The target is a DUF6705 family protein from Chryseobacterium, possibly a single domain of it.

Target sequence: MKNLFLIIVTLLSFSCKAQEYPLNTDPSEIPNNAYLKDMNNELDKYVGLWKGSWDGKTLYLQFKKIKHYLSVPGGTHSYYSDLIFGER

Starting nanobody, numbered sequentially along the chain: DVQLVESGGGVVQPGGSLRLSCVASGYTFSIYLIGWYRQAPGKEREKVAHINFYGLILYADSAKGRFTISRDESKNTVYLQMNSLRPEDTAAYYCRALNFFTLVQYWGQGTLVTVSS

Here is the predicted structure of the unmutated complex.
Amino acid sequence: MKNLFLIIVTLLSFSCKAQEYPLNTDPSEIPNNAYLKDMNNELDKYVGLWKGSWDGKTLYLQFKKIKHYLSVPGGTHSYYSDLIFGER
Amino acid sequence: DVQLVESGGGVVQPGGSLRLSCVASGYTFSIYLIGWYRQAPGKEREKVAHINFYGLILYADSAKGRFTISRDESKNTVYLQMNSLRPEDTAAYYCRALNFFTLVQYWGQGTLVTVSS
Repeated sequence: MKNLFLIIVTLLSFSCKAQEYPLNTDPSEIPNNAYLKDMNNELDKYVGLWKGSWDGKTLYLQFKKIKHYLSVPGGTHSYYSDLIFGER
Repeated sequence: DVQLVESGGGVVQPGGSLRLSCVASGYTFSIYLIGWYRQAPGKEREKVAHINFYGLILYADSAKGRFTISRDESKNTVYLQMNSLRPEDTAAYYCRALNFFTLVQYWGQGTLVTVSS
């Protein structure tokens, strides 16, 4: 009994790796604290410095890939995701 | 508020094709996962396909190889091209928009697809 309990507690305290899901997964269907990961580098094509023209002015945007971004919708469900972030 | 209007349903013979449209209003598609679901009489509603905000797609096994989801951001519209239709594809088809970050979801009223000889 005590040895079985210790084994159970040890197994429960053995950290499970975060569950990883492909980036195309529906985030409403994944377990709490799961990771929507860019496994195939689908986001890499968006990364970089982008130049545009508008009304005779030049606009520069820097897009960066952010890994493992935490989202906590409504405070009751959380998940991690890779995403693209843009800045001036 | 997000509003979704489906169209393109109808009656077709087996082997036929239909293209469903889901027009969104009240926002752009920039942070939404858009999916198609269907419900046949007496059955549970099931996912058919979705396209996320990056343009990445998932198909249900029943749709793979026959249906194609696509997006036209200039028209705020998501399409479901359905080919090689069978009687078992007969259902009400619904569009769903899911905010990727808040997980708030919106549903259309549905469009009926009937496949019969």

Every structure and outcome here comes from computation, and no binding has been measured.

The first step changes the binder's Gln105 to His, and the variant ranks level with the starting design, which remains the reference. Neither side chain at this CDR3 position makes steady contact with the target, so there is apparently little to gain or lose.

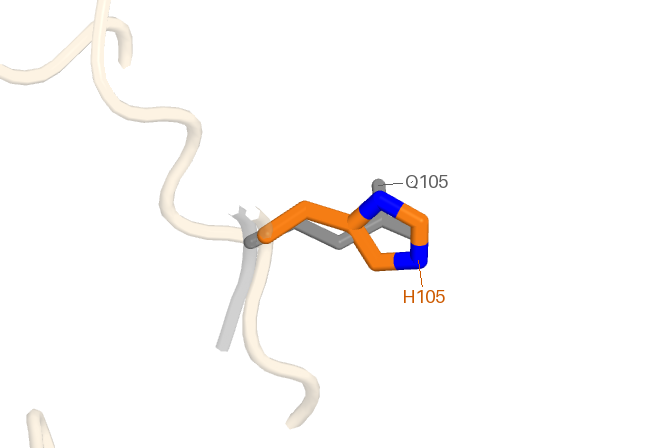
Gln105 to His, with no target residue near enough to draw; close-ups show the old side chain in gray, the new in orange and target residues in blue. These views use one predicted model apiece and draw its polar contacts as dashes; the text goes by what most predictions agree on, which may be fewer bonds.

Combining Tyr54 to Arg, Arg96 to Leu and Thr102 to Arg ranks far lower and is discarded. No reliable bound arrangement is predicted. In the reference, Tyr54 of CDR2 rests against the target's Leu43 and Ile84 and makes backbone-mediated hydrogen bonds with its Tyr46 and Ile84. Arg96 of CDR3 forms a salt bridge with the target's Asp26 and a hydrogen bond to its Ser28, while Thr102 only grazes the target's Pro73. Putting a charge on a hydrophobic patch and removing one from an ion pair could each be costly.

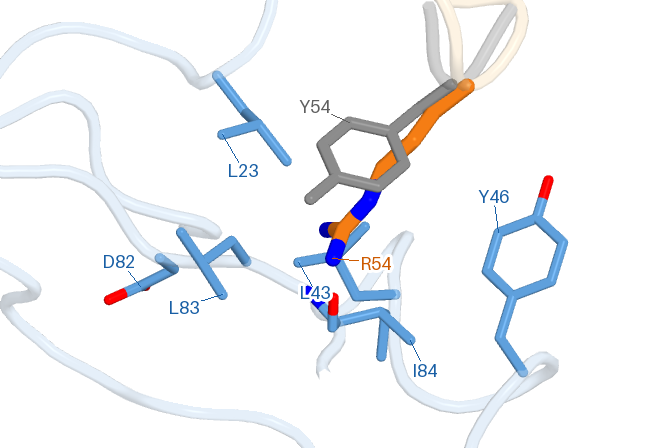
Tyr54 to Arg, overlaid on the earlier pose, near the target's Leu43, Tyr46 and Ile84.

With Phe53 to Ile, Phe100 to Tyr and Leu103 to Phe, the design ranks higher and becomes the reference. Position 53 has no steady contact before or after. Tyr100 keeps the target's Pro27 but gives up its Leu36 and Tyr79. Phe103 retains the leucine's contacts with the target's Pro27, Pro73, His77 and Tyr79 and adds Ser28, plausibly because a broad ring suits these cyclic side chains. Elsewhere, the binder's Tyr37 gains a hydrogen bond to the target's Glu29 and Leu58 settles against its Asn24, while Phe101 leaves its Leu83. No single substitution can be credited.

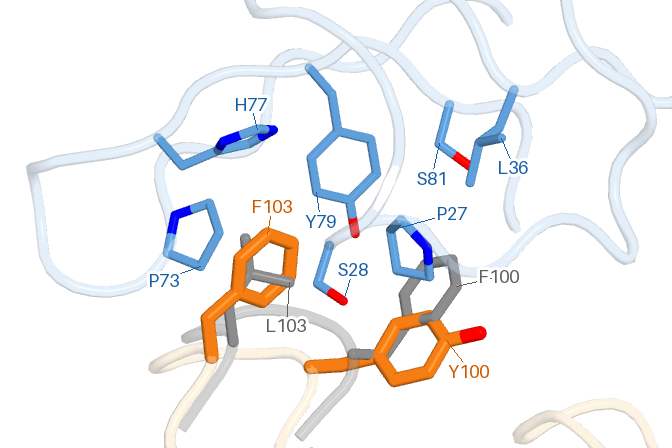
Leu103 to Phe and Phe100 to Tyr, with the target's Pro27, Ser28, Pro73, His77 and Tyr79.

Ile57 to Arg, Phe101 to Trp and Thr102 to Pro together leave the ranking about unchanged and are not kept. Position 57 still hydrogen-bonds to the target's Asn24 through its backbone, which any of several side chains could allow. Trp101 lies against the target's Pro73 and Gly74, replacing a backbone hydrogen bond to Gly74, and Pro102 loses the threonine's faint contacts. The binder's Tyr100 shifts from the target's Pro27 to its Ser71, Tyr32 reaches Pro27, and Phe103 loses the target's Tyr79. These exchanges appear to balance.

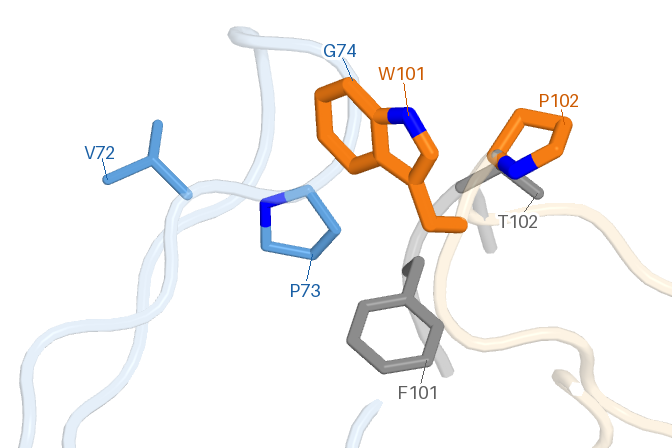
Phe101 to Trp and Thr102 to Pro beside the target's Val72, Pro73 and Gly74.

Leu98 to Ile also ranks about the same, so the reference stands. Leucine sits against the target's helical Pro27 and Ser28, whereas isoleucine only brushes its Asp26 and Ser28. Close packing from this CDR3 position seems dispensable.

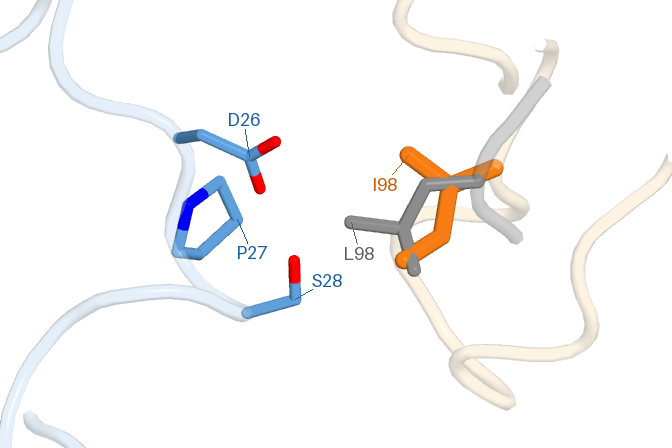
Leu98 to Ile near the target's Asp26, Pro27 and Ser28.

A step joining Leu33 to Asp, Ile57 to Val and Thr102 to Pro ranks far lower, yields no trustworthy complex and is dropped. Leu33, in CDR1, lies against the target's Asp26, so an aspartate there would bring like charges together. That is the likeliest cause, since Pro102 has already been tolerated and position 57 binds through its backbone.

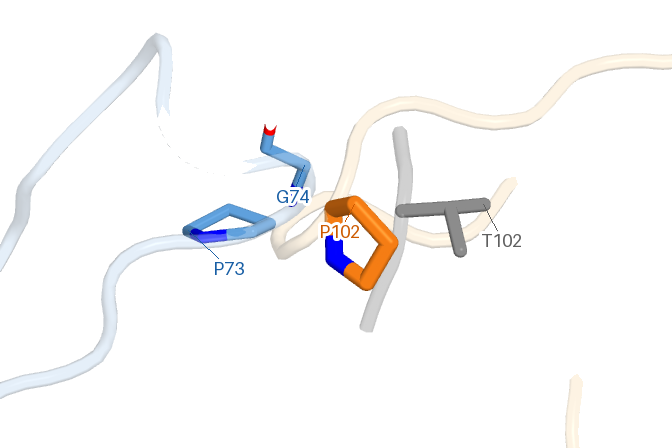
Thr102 to Pro, overlaid on the earlier pose, beside the target's Pro73 and Gly74.

Asn99 to Asp, Tyr100 to Phe and Phe103 to Leu rank alongside the reference, which is retained. Position 99 stays clear of the target. Phe100 trades the target's Pro27 for a light touch on its Tyr79, Leu103 holds its Pro27, Ser28 and Pro73 but not His77 or Tyr79, and the binder's Tyr32 picks up Pro27. Restoring two starting residues at no evident cost cautions against crediting the earlier gain to Phe103.

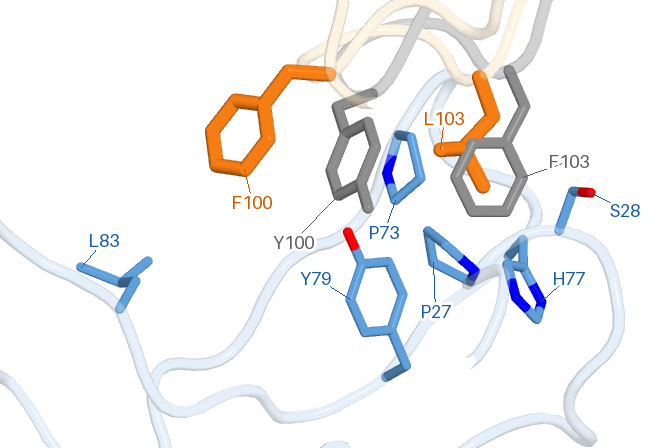
Phe103 to Leu and Tyr100 to Phe, with the target's Pro27, Ser28, Pro73, His77 and Tyr79.

Phe101 to Tyr makes no real difference to the ranking and is set aside. Both residues form the same backbone-to-backbone hydrogen bond with the target's Gly74, in which the added hydroxyl plays no part.

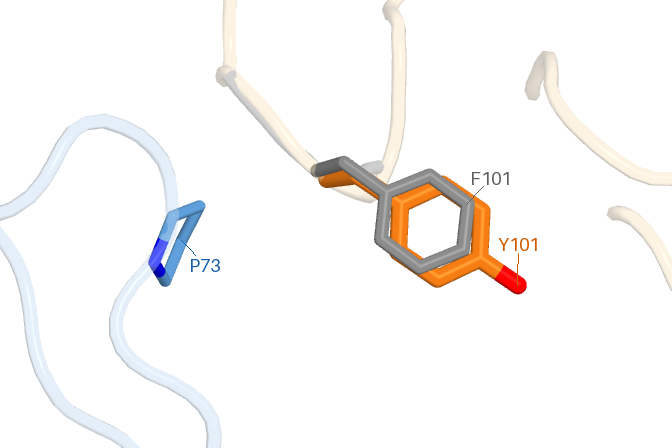
Phe101 to Tyr next to the target's Pro73.

The ranking again holds steady for Ile57 to Val, Tyr100 to Val and Thr102 to Val, and none is adopted. Each valine repeats its predecessor's contacts: the backbone bond to the target's Asn24, packing against its Pro27, and a glancing approach to its Pro73 and Gly74, respectively. The binder's Leu98 slips off Pro27. Position 100 evidently needs no ring, and the tolerance of Val57 further implicates Asp33 in the earlier loss.

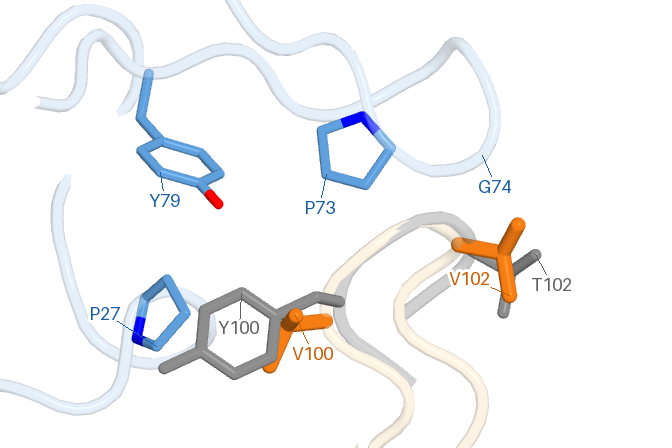
Tyr100 to Val and Thr102 to Val, with the target's Pro27, Pro73, Gly74 and Tyr79.

On its own, Tyr100 to Met ranks higher and gives a new reference. Methionine meets the target's Pro27 as tyrosine did, and the binder's Leu98 loses its contact with that proline. A flexible nonpolar chain may be easier to accommodate here, but the contacts do not explain the gain.

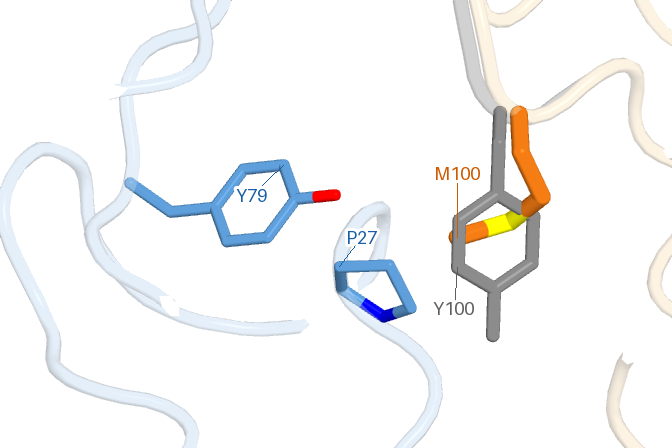
Tyr100 to Met near the target's Pro27 and Tyr79.

Gly55 to Phe, Asn99 to Asp and Val104 to Gln lift the ranking higher, and all three pass into the reference. Phe55 just reaches the target's Tyr46, while positions 99 and 104 remain without steady contacts. The binder's Tyr54 now also packs against that tyrosine, and Tyr32 and Leu98 take over the target's Pro27 from Met100. A fuller aromatic cluster around the target's Tyr46 may help, although the step does not separate the substitutions.

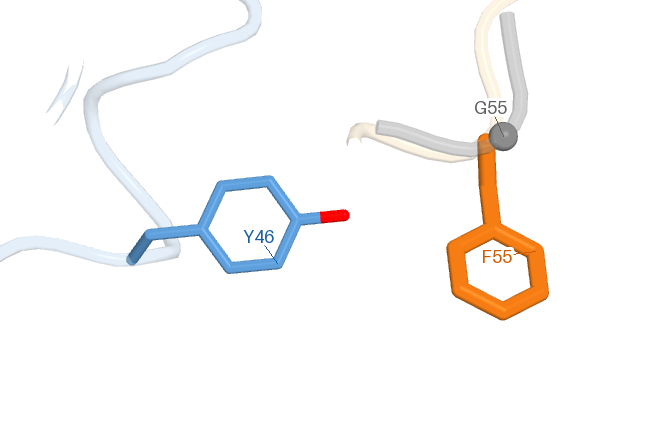
Gly55 to Phe beside the target's Tyr46.

The variant carrying Tyr32 to Leu, Leu56 to Gln and Arg96 to Asn ranks far lower and is rejected, with no dependable pose. In the reference, Tyr32 covers the target's Pro27, Leu56 nestles among its Leu23, Asn24 and Glu42, and Arg96 pairs with its Asp26. The neutral, shorter asparagine cannot form that salt bridge, and poorer packing at the other sites may add to the damage.

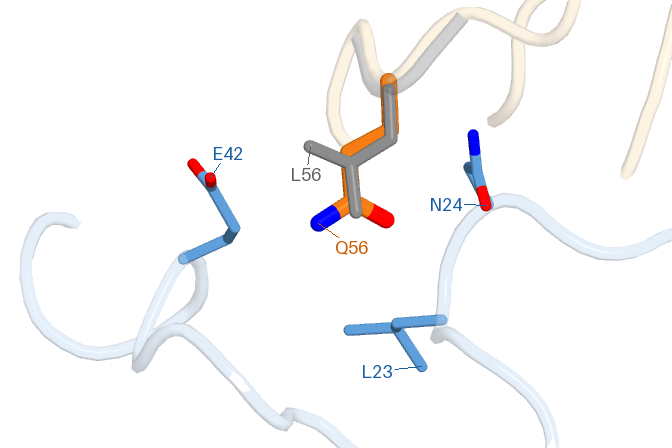
Leu56 to Gln, overlaid on the earlier pose, among the target's Leu23, Asn24 and Glu42.

Tyr54 to Asn, Leu58 to Ser and Arg96 to Glu likewise rank far lower and are not carried forward. The prediction finds no convincing placement. Small polar residues replace those that covered the target's Leu43, Tyr46, Ile84 and Asn24, and glutamate would face the target's Asp26 with the same charge. Lost packing and repulsion are both plausible causes.

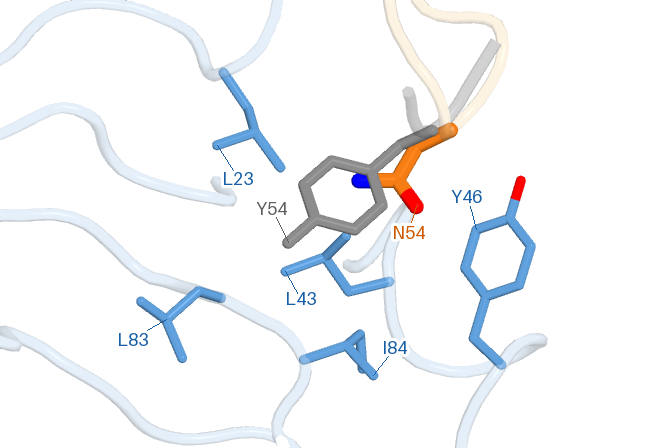
Tyr54 to Asn, overlaid on the earlier pose, near the target's Leu43, Tyr46 and Ile84.

After Leu33 to Val, Tyr54 to Gln and Ile57 to Ala, the design ranks far lower, leaving the reference in place. Here a pose survives. Val33 scarcely reaches the target's Asp26, and the binder's framework Lys47 loses its salt bridge to that residue. Gln54 only skims the hydrophobic patch and lacks the tyrosine's hydrogen bonds, whereas Ala57 keeps its backbone bond to the target's Asn24. Since Arg96 is still present, the result suggests that position 33, position 54 or both matter in their own right.

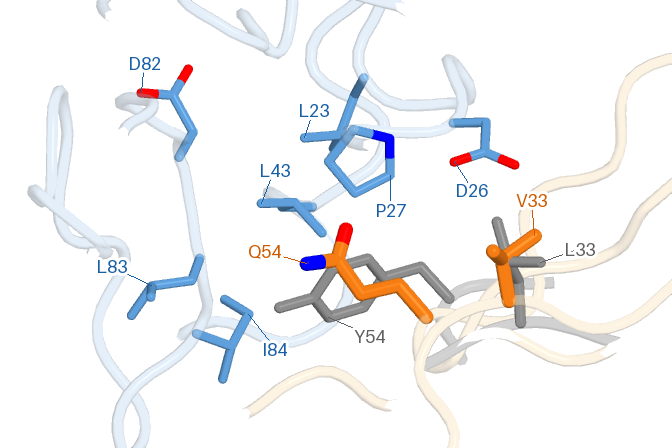
Tyr54 to Gln and Leu33 to Val, with the target's Leu23, Asp26, Leu43 and Ile84.

Ile57 to Asn, Arg96 to Gln and Phe101 to Tyr produce a design that ranks far lower, cannot be placed with confidence and is abandoned. Tyr101 was neutral earlier, and position 57 has accepted both arginine and valine. Suspicion therefore falls on Gln96, which can donate hydrogen bonds but offers the target's Asp26 no positive charge.

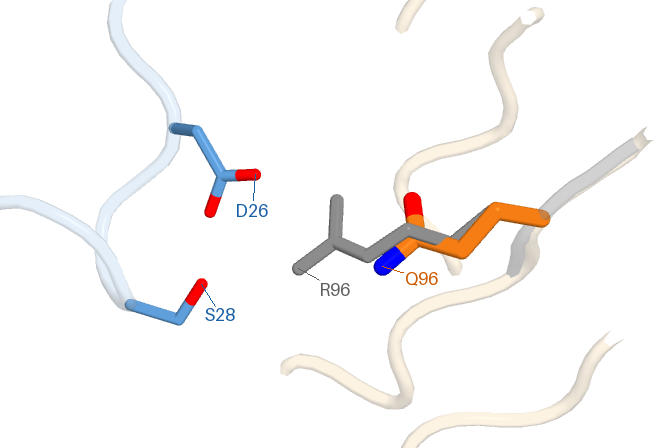
Arg96 to Gln, overlaid on the earlier pose, near the target's Asp26 and Ser28.

Tyr54 to Trp, Arg96 to Leu and Phe101 to Ile also rank far lower, without a credible pose, and the reference is unchanged. Tryptophan may be too bulky for the tyrosine's site, and isoleucine could disturb the backbone bond to the target's Gly74. Neither idea can be separated from the loss of the Arg96 salt bridge.

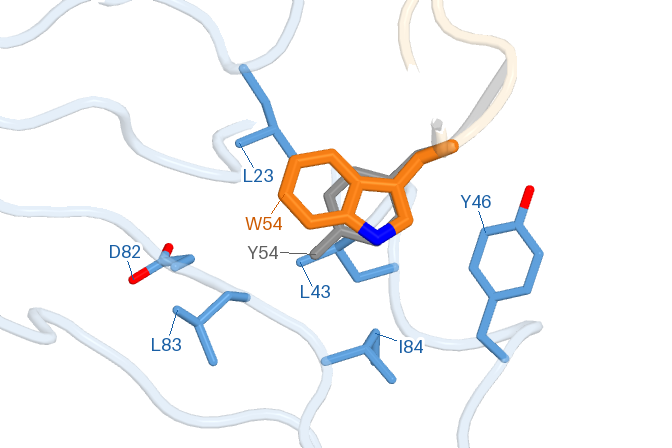
Tyr54 to Trp, overlaid on the earlier pose, near the target's Leu43, Tyr46 and Ile84.

The best design overall ranks far higher than the start and has a confidently predicted interface. It carries Phe53 to Ile, Gly55 to Phe, Asn99 to Asp, Phe100 to Met, Leu103 to Phe and Val104 to Gln.

Final sequence: DVQLVESGGGVVQPGGSLRLSCVASGYTFSIYLIGWYRQAPGKEREKVAHINIYFLILYADSAKGRFTISRDESKNTVYLQMNSLRPEDTAAYYCRALDMFTFQQYWGQGTLVTVSS

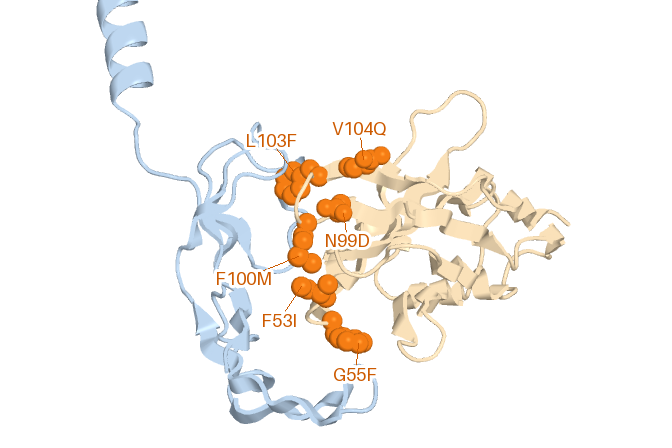
The final complex, with the target in pale blue, the binder in pale orange and side chains that differ from the start as orange spheres.

The predictions favor a binder that meets the target's acidic Asp26 and Glu29 with positive charge, supplied by Arg96 and Lys47 and supported by Leu33, His50 and Tyr37. They also favor tyrosine at binder position 54 against the target's Leu43, Tyr46 and Ile84, with neighboring CDR2 residues packing and hydrogen-bonding along its Leu23 and Asn24. The target's Pro27 suits nonpolar cover from binder positions 32, 98 and 103, and methionine is preferred at 100. Binder positions 57, 101, 102 and 105 tolerate some variation. The changes to avoid are replacing Arg96 or Tyr54 and making Leu33 smaller or acidic: every such variant ranks far lower, although each also carries other substitutions.